# Side-chain swaps in a minibinder against a tetratricopeptide repeat protein

The target was a tetratricopeptide repeat protein, or possibly one domain of it. Its binding site spanned several helices and mixed aromatic and aliphatic side chains with acidic ones.

Target sequence: MRYEEFLSRYKDAYGAWELGTGDPRTALTALAELVPQIDDPDRQQTAIFLLGEWEAELSPETQERMSRASAVVADAQGASGSTEERIEQAEAAMRQVTAIAQETTDESEQYTLLALNEPLALLVDSWRAEP

Starting 74-residue minibinder: DFAILREILSEVFKEIRRNGIGSFPEALEILRRIVRRAREINGDEDYWLRIERRARRVLRALFRNWLIRLFRRR

All structures, and all gains, losses and ties reported here, were computed rather than measured. The starting binder met the target mainly through helices 1 and 3. A script chose each trial's swaps and applied them to the running best, initially the starting design. Swapped residues always belong to the binder.

## Trial 1

With Leu5→Ile, Arg54→Asn and Arg64→His swapped in, the binder was predicted to be much weaker. In helix 1, Ile5 lost leucine's contact with target Ala115. In helix 3, Asn54 gave up a salt bridge to target Glu53, and His64 a hydrogen bond to the backbone of target Glu18. The starting design was kept.

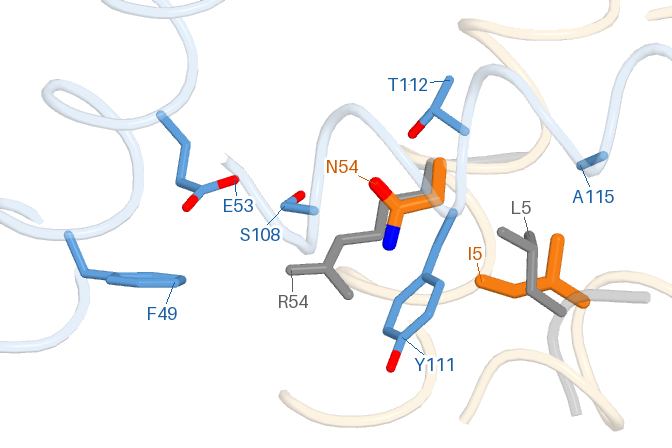
Arg54→Asn and Leu5→Ile (old side chains gray, new ones orange) with target residues including Glu53, Thr112 and Ala115 (blue). In every panel, a dashed line is a polar contact in that particular model; a bond that most other predictions lack is treated as absent in the text.

## Trial 2

According to the model, Phe13→Val, Glu45→Asp and Arg57→Ile decreased binding. Val13, in helix 1, was apparently too short to reach target Pro119. Ile57 still lay against target Glu57 and Thr112 but had no charge for the salt bridge. Position 45 had scarcely met the target beforehand. The swaps were discarded.

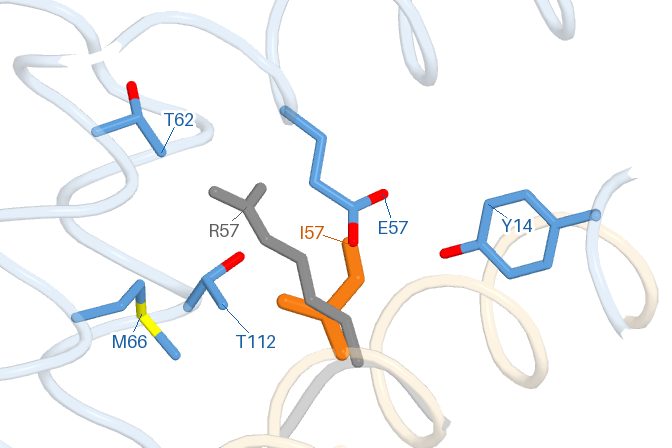
Arg57→Ile with target Tyr14, Glu57, Met66 and Thr112.

## Trial 3

Phe13→Met, Arg17→Leu and Arg53→Phe were together predicted to be roughly affinity-neutral. Met13 covered target Pro119 and Leu122, suggesting that a long, flexible hydrophobe could replace the ring, while Leu17 lost only glancing contacts. Phe53, in helix 3, traded arginine's polar bonds for packing against target Tyr10, Lys11 and Tyr14. The starting design remained the running best.

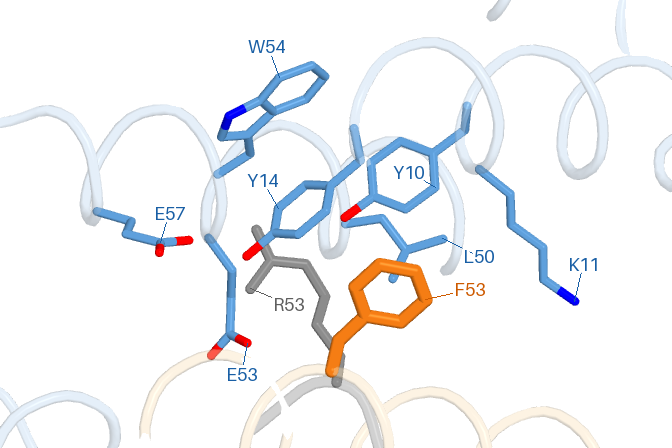
Arg53→Phe with target Tyr10, Lys11, Tyr14 and Glu57.

## Trial 4

The mutant carrying Leu49→Phe, Arg54→His and Asn65→Val, all in helix 3, showed enhanced predicted binding. Phe49 kept target Leu7 and Leu50 and also reached Tyr10 and Lys11. His54 left target Glu53 to rest on Ser108 and hydrogen-bond to Thr112. Val65 exchanged a hydrogen bond to target Ser70 for nonpolar contact with Ser70 and Ala74. No swap could be credited alone, and all three were carried forward.

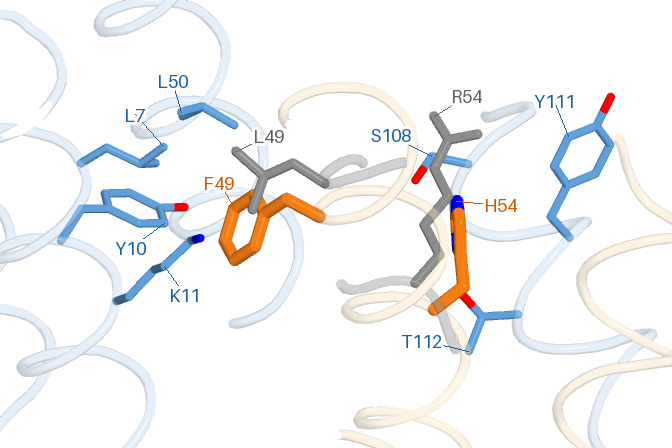
Leu49→Phe and Arg54→His with target Leu7, Tyr10, Lys11, Ser108 and Thr112.

## Trial 5

Once Phe49→Leu, His54→Met and Ala61→Tyr were introduced, the modelled interaction strengthened. Alanine at 61, in helix 3, had only grazed the target, whereas tyrosine lay against target Met66 and Ser67. Leu49 relinquished target Tyr10 and Lys11, and Met54 lost the hydrogen bond to target Thr112. Filling the space at 61 may have outweighed these losses, although it was not tested alone. This variant became the running best.

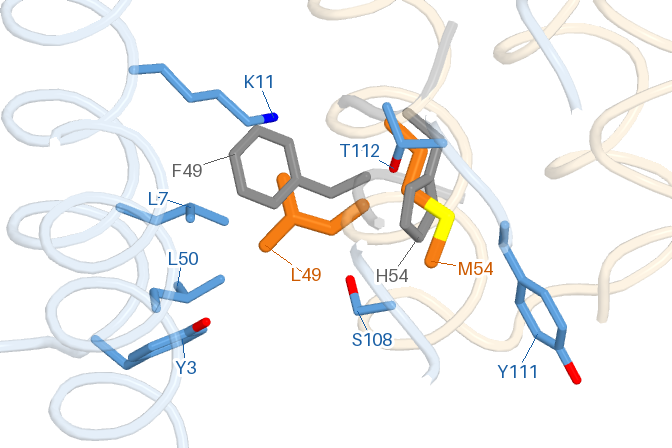
Phe49→Leu and His54→Met with target Leu7, Lys11, Leu50, Ser108 and Thr112.

## Trial 6

The variant with Phe13→Glu, Arg60→Ser and Arg69→Tyr was predicted to associate far less readily than the running best. It could not be placed reliably on the target and was dropped. Phe13 had rested on target Glu118 and Pro119, where a new negative charge would plausibly be repelled. The helix 3 arginines had formed salt bridges, Arg60 with target Glu18 and Glu57, and Arg69 with target Asp75.

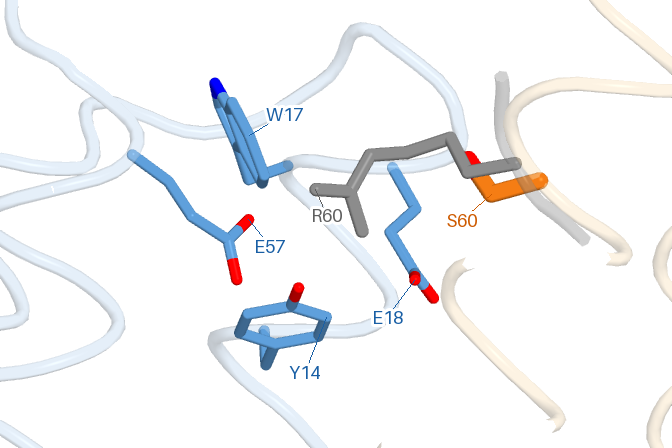
Arg60→Ser with target Tyr14, Trp17, Glu18 and Glu57.

## Trial 7

Swapping in Leu9→Pro, Phe13→His and Arg56→Ser gave a far weaker binder in the prediction. No dependable bound arrangement emerged, and the swaps were rejected. Proline may have distorted helix 1 where Leu9 had met target Glu118. Histidine was more polar than the ring that had covered target Pro119, and serine could not reproduce the salt bridge from Arg56 to target Glu18.

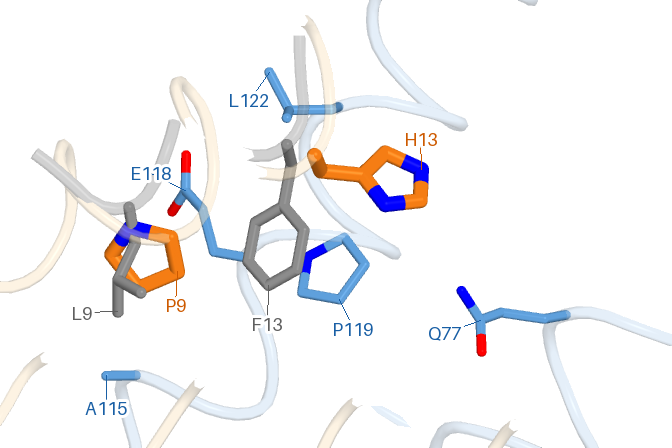
Phe13→His and Leu9→Pro, overlaid on the earlier design's pose, with target Glu118, Pro119 and Leu122.

## Trial 8

In the model, Asp1→Met, Phe2→Tyr, Ala3→Glu and Arg53→Leu increased binding. At the N-terminus, Met1 gained contact with target Tyr111, Tyr2 retained phenylalanine's packing on target Tyr111, Leu114 and Ala115, and Glu3 stayed clear. Leu53 shed arginine's hydrogen bonds and salt bridges and sat against target Tyr10 and Tyr14, rings that plausibly suited a nonpolar neighbor. Binder Ser10 and Arg50 also gained polar bonds to target Glu118 and Glu107, respectively. All four swaps entered the running best.

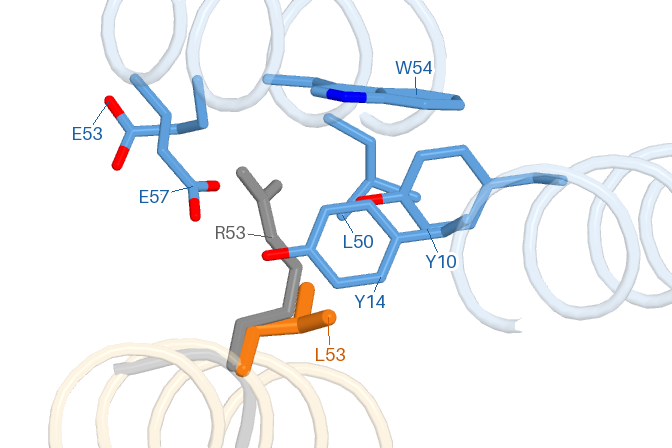
Arg53→Leu with target Tyr10, Tyr14, Glu53 and Glu57.

## Trial 9

Leu62→Val, Val65→Asn, Trp66→Arg and Arg69→Asp, late in helix 3, were computed to be about affinity-neutral. Val62 largely withdrew from target Val73, Leu116 and Pro119, and Asn65 kept only target Ser70. Arg66 lost the hydrogen bond to target Gln77, and Asp69 the salt bridge to target Asp75. Binder Leu67 newly met target Val73, Ala74 and Gln77, perhaps compensating. The running best was unchanged.

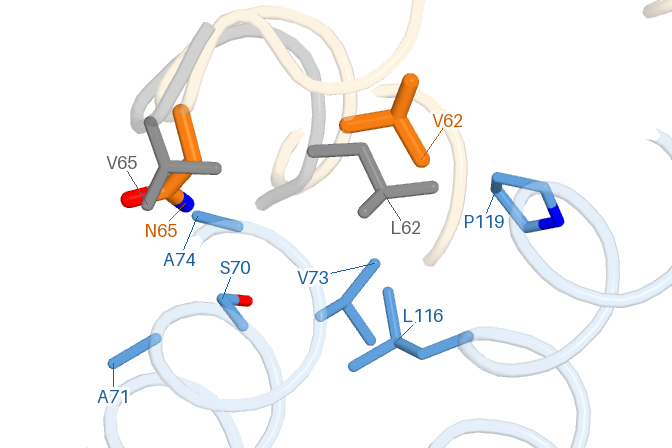
Leu62→Val and Val65→Asn with target Ser70, Val73, Ala74, Leu116 and Pro119.

## Trial 10

For the mutant with Phe13→Tyr, Asp46→Ser, Tyr61→Pro and Leu62→Met, predicted binding was diminished. Tyr13 kept phenylalanine's partners, but Ser46 lost the salt bridge to target Arg43 and Met62 no longer reached target Val73. Pro61 gave up the packing against target Met66 and Ser67 and may also have strained helix 3. None was retained.

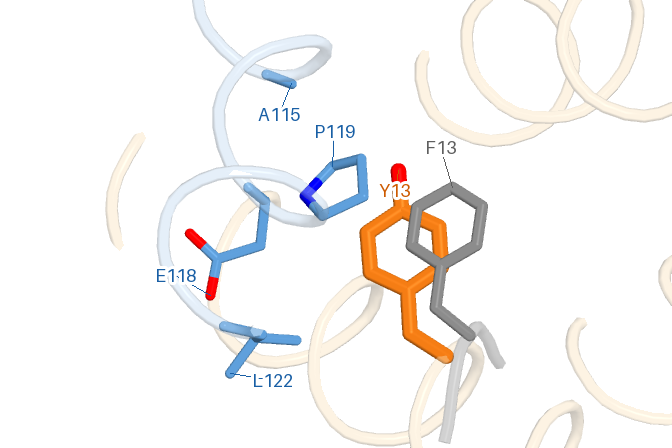
Phe13→Tyr with target Glu118, Pro119 and Leu122.

## Trial 11

After Ile21→Val, Leu67→Ile and Leu70→Pro were introduced, the modelled interaction persisted largely unaltered. Neither loop position 21 nor position 70, late in helix 3, engaged the target before or after. Ile67 picked up target Val73, Ala74 and Gln77 while binder Trp66 let go of Gln77, an apparently even exchange. The swaps were not adopted.

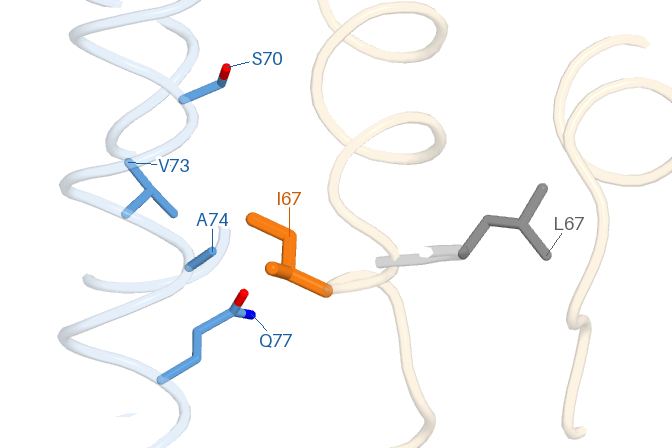
Leu67→Ile with target Val73, Ala74 and Gln77, the old binder superposed on the new pose.

## Trial 12

The variant with Tyr2→Trp, Arg50→Leu, Val58→Trp and Leu62→Ile was expected to associate much less readily than the running best. Trp2 kept only target Tyr111. Trp58, in helix 3, gained that ring but lost target Leu116, and binder Met1 and Leu5 came away, suggesting that the bulky indoles crowded helix 1. Leu50 forfeited polar bonds to target Glu107 and Ser108, and Ile62 lost target Val73. The variant was set aside.

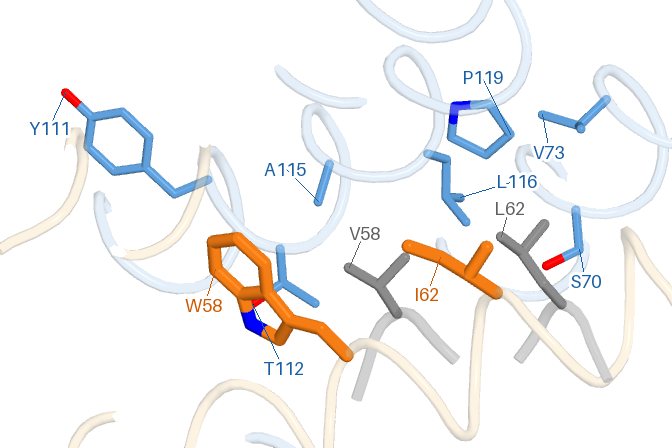
Val58→Trp and Leu62→Ile with target Val73, Tyr111, Ala115 and Leu116.

## Trial 13

With Val65→His, Leu67→Ile and Leu70→Pro, the binder was predicted to bind much like the running best, which was kept. His65 retained valine's partners, hydrogen-bonded to target Ser70 and reached target Ala71, but binder Arg69 lost its salt bridge to target Asp75. Pro70 again stayed off the target, and this time so did Ile67, casting doubt on its contacts in trial 11.

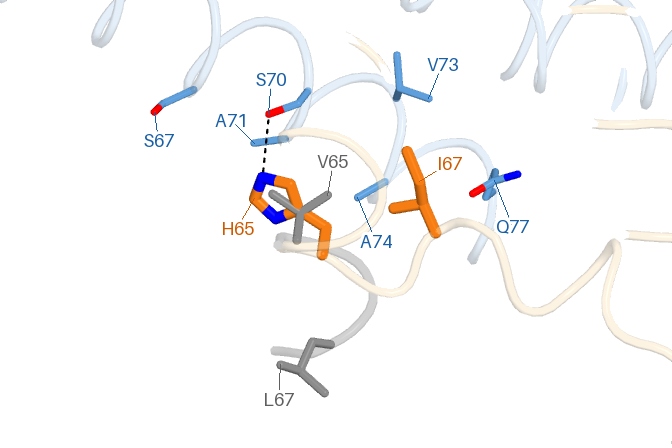
Val65→His and Leu67→Ile with target Ser70, Ala71, Val73 and Ala74.

## Trial 14

According to the model, Leu5→Val, Leu49→Phe and Met54→Gln reduced binding. Phe49 regained its broad contacts from trial 4, and Gln54 replaced packing on target Ser108 and Tyr111 with a hydrogen bond to Thr112. Val5 lost target Tyr111 and Ala115, and binder Met1 and Tyr2 also loosened. As with isoleucine earlier, a β-branched residue at 5 seemed to lack leucine's reach. The swaps were discarded.

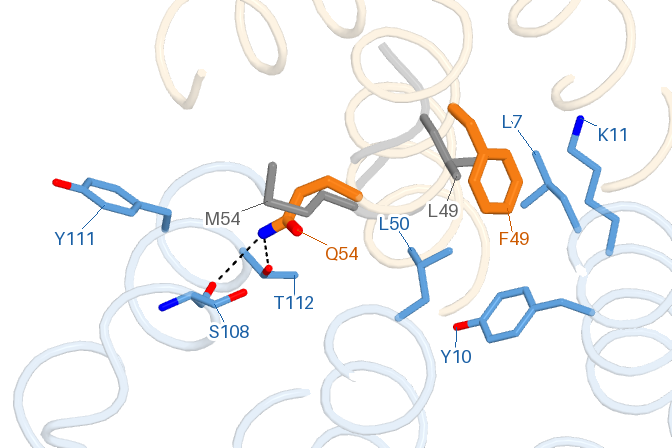
Leu49→Phe and Met54→Gln with target Leu7, Tyr10, Lys11, Tyr111 and Thr112.

## Trial 15

Leu53→Ala, Arg57→Ala and Arg60→Gln were predicted to be strongly affinity-reducing. The binder could not be positioned with confidence, and the running best stood. Along one face of helix 3, the swaps removed the leucine that had covered target Tyr10 and Tyr14, together with the positive charges that had paired with target Glu18 and Glu57.

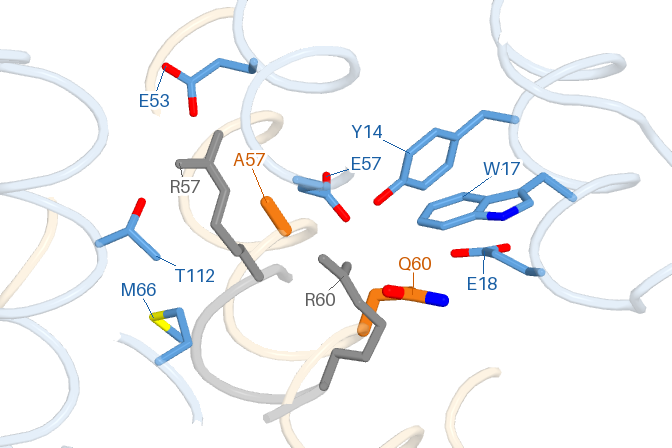
Arg57→Ala and Arg60→Gln with target Trp17, Glu18, Glu57 and Met66.

## Trial 16

The mutant combining Tyr2→Val, Leu5→Lys, Arg6→Ala and Asp46→Glu showed greatly diminished predicted binding. Val2 and Lys5 all but abandoned the hydrophobic patch around target Tyr111 and Ala115, and Ala6 only brushed target Glu118. Glu46 kept the negative charge yet lost the salt bridge to target Arg43, so length may have mattered there. The mutant was rejected.

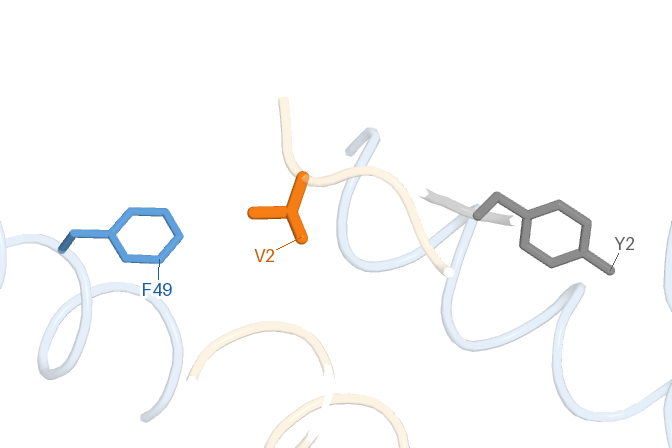
Tyr2→Val with target Phe49, the old binder superposed on the new pose.

## Trial 17

Once Tyr2→Val, Met54→His and Arg64→Tyr were introduced, the modelled interaction weakened sharply. His54 added a hydrogen bond to target Thr112, and position 64 had little contact either way. Val2 lost target Leu114 and Ala115, while binder Arg6, Ser10 and Phe13 slipped off target Glu118. The ring at 2 may therefore have helped seat helix 1. The swaps were not kept.

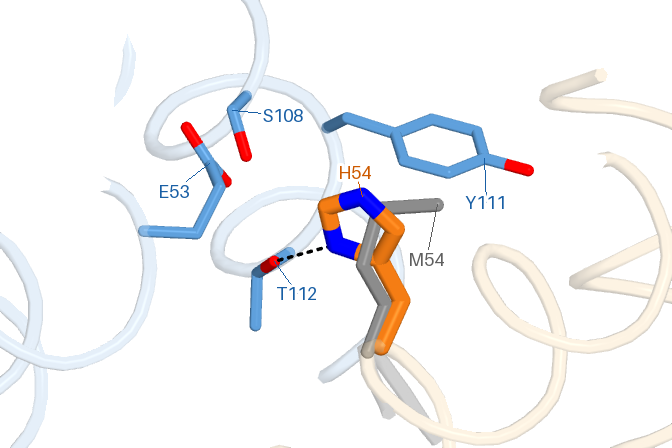
Met54→His with target Ser108, Tyr111 and Thr112.

## Trial 18

The variant with Ser10→Ala, Arg50→Gly and Leu62→Val was predicted to associate less readily than the running best. Ala10 still touched target Glu118 but could not hydrogen-bond to it. Gly50, a poor helix former, lost target Phe49, Glu107 and Ser108. Val62 again retreated from its hydrophobic partners, but had been tolerated in trial 9, so the other swaps may have mattered more. None was carried forward.

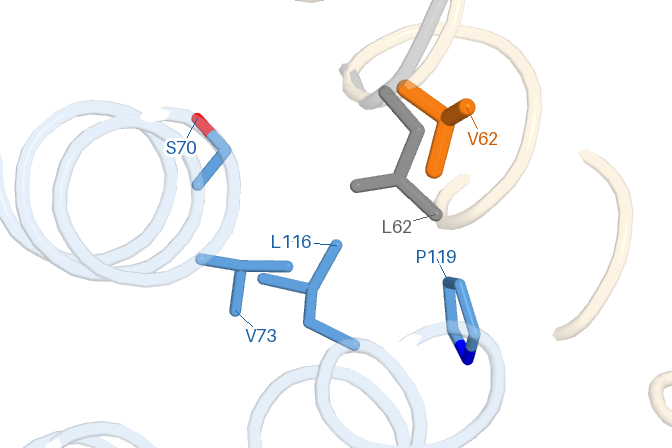
Leu62→Val with target Val73, Leu116 and Pro119.

## Trial 19

Swapping in Arg50→Met, Arg56→Ile, Arg60→Met and Arg64→Tyr left a binder predicted to be much weaker. Met50, Ile56 and Met60 still rested on target Phe49, Glu18 and Trp17, respectively, and Tyr64 made no lasting contact. The salt bridges from these positions to target Glu107, Glu18 and Glu57 disappeared, suggesting that packing could not substitute for charge. The variant was discarded.

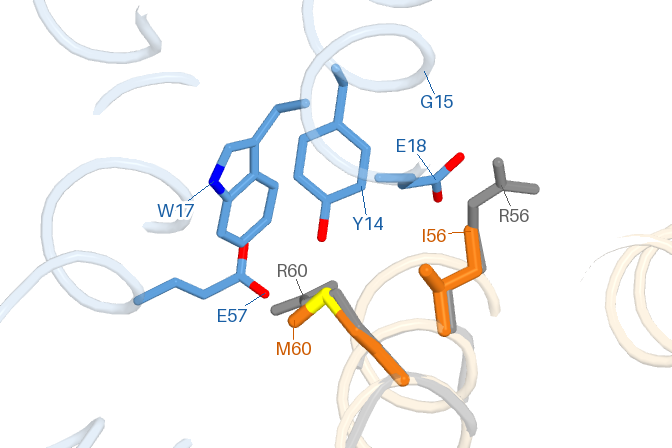
Arg60→Met and Arg56→Ile with target Trp17, Glu18 and Glu57.

## What the predictions favored

The trial 8 design was the overall best, predicted to bind far better than the start and with a confidently modelled interface. It carried Asp1→Met, Phe2→Tyr, Ala3→Glu, Arg53→Leu, Arg54→Met, Ala61→Tyr and Asn65→Val.

Final sequence: MYEILREILSEVFKEIRRNGIGSFPEALEILRRIVRRAREINGDEDYWLRIELMARRVLRYLFRVWLIRLFRRR

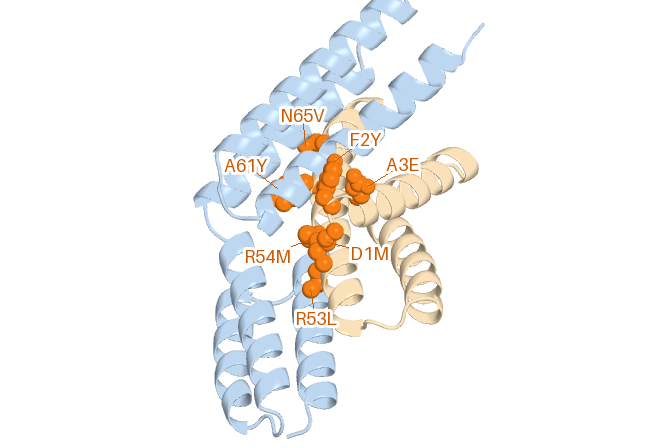
The final complex, with the target pale blue, the binder pale orange and side chains that differ from the start as orange spheres.

Because swaps always came in groups, each positional preference remained an inference. On helix 1, the predictions favored tyrosine or phenylalanine at binder position 2 and leucine at 5, against target Tyr111 and Ala115. Position 13 suited phenylalanine or methionine over target Pro119 and Leu122.

On helix 3, they favored binder Arg50, Arg56, Arg57 and Arg60 facing target Glu107, Glu18 and Glu57, and binder Asp46 facing target Arg43. Among these charges, the preferred packing came from binder Leu53 on target Tyr10 and Tyr14, Tyr61 on target Met66 and Ser67, and Val58 and Leu62 on target Leu116. Binder positions 65 to 70 appeared more permissive, and extra contacts at 49 or hydrogen bonds at 54 brought no consistent benefit.

The predictions disfavored neutralizing the central arginines, valine at 2, β-branched or charged residues at 5, small or polar residues at 13, tryptophan at 2 and 58 together, and proline within the contacting stretches of the helices. Every variant replacing binder Arg64 also fared much worse, which its sparse contacts did not explain.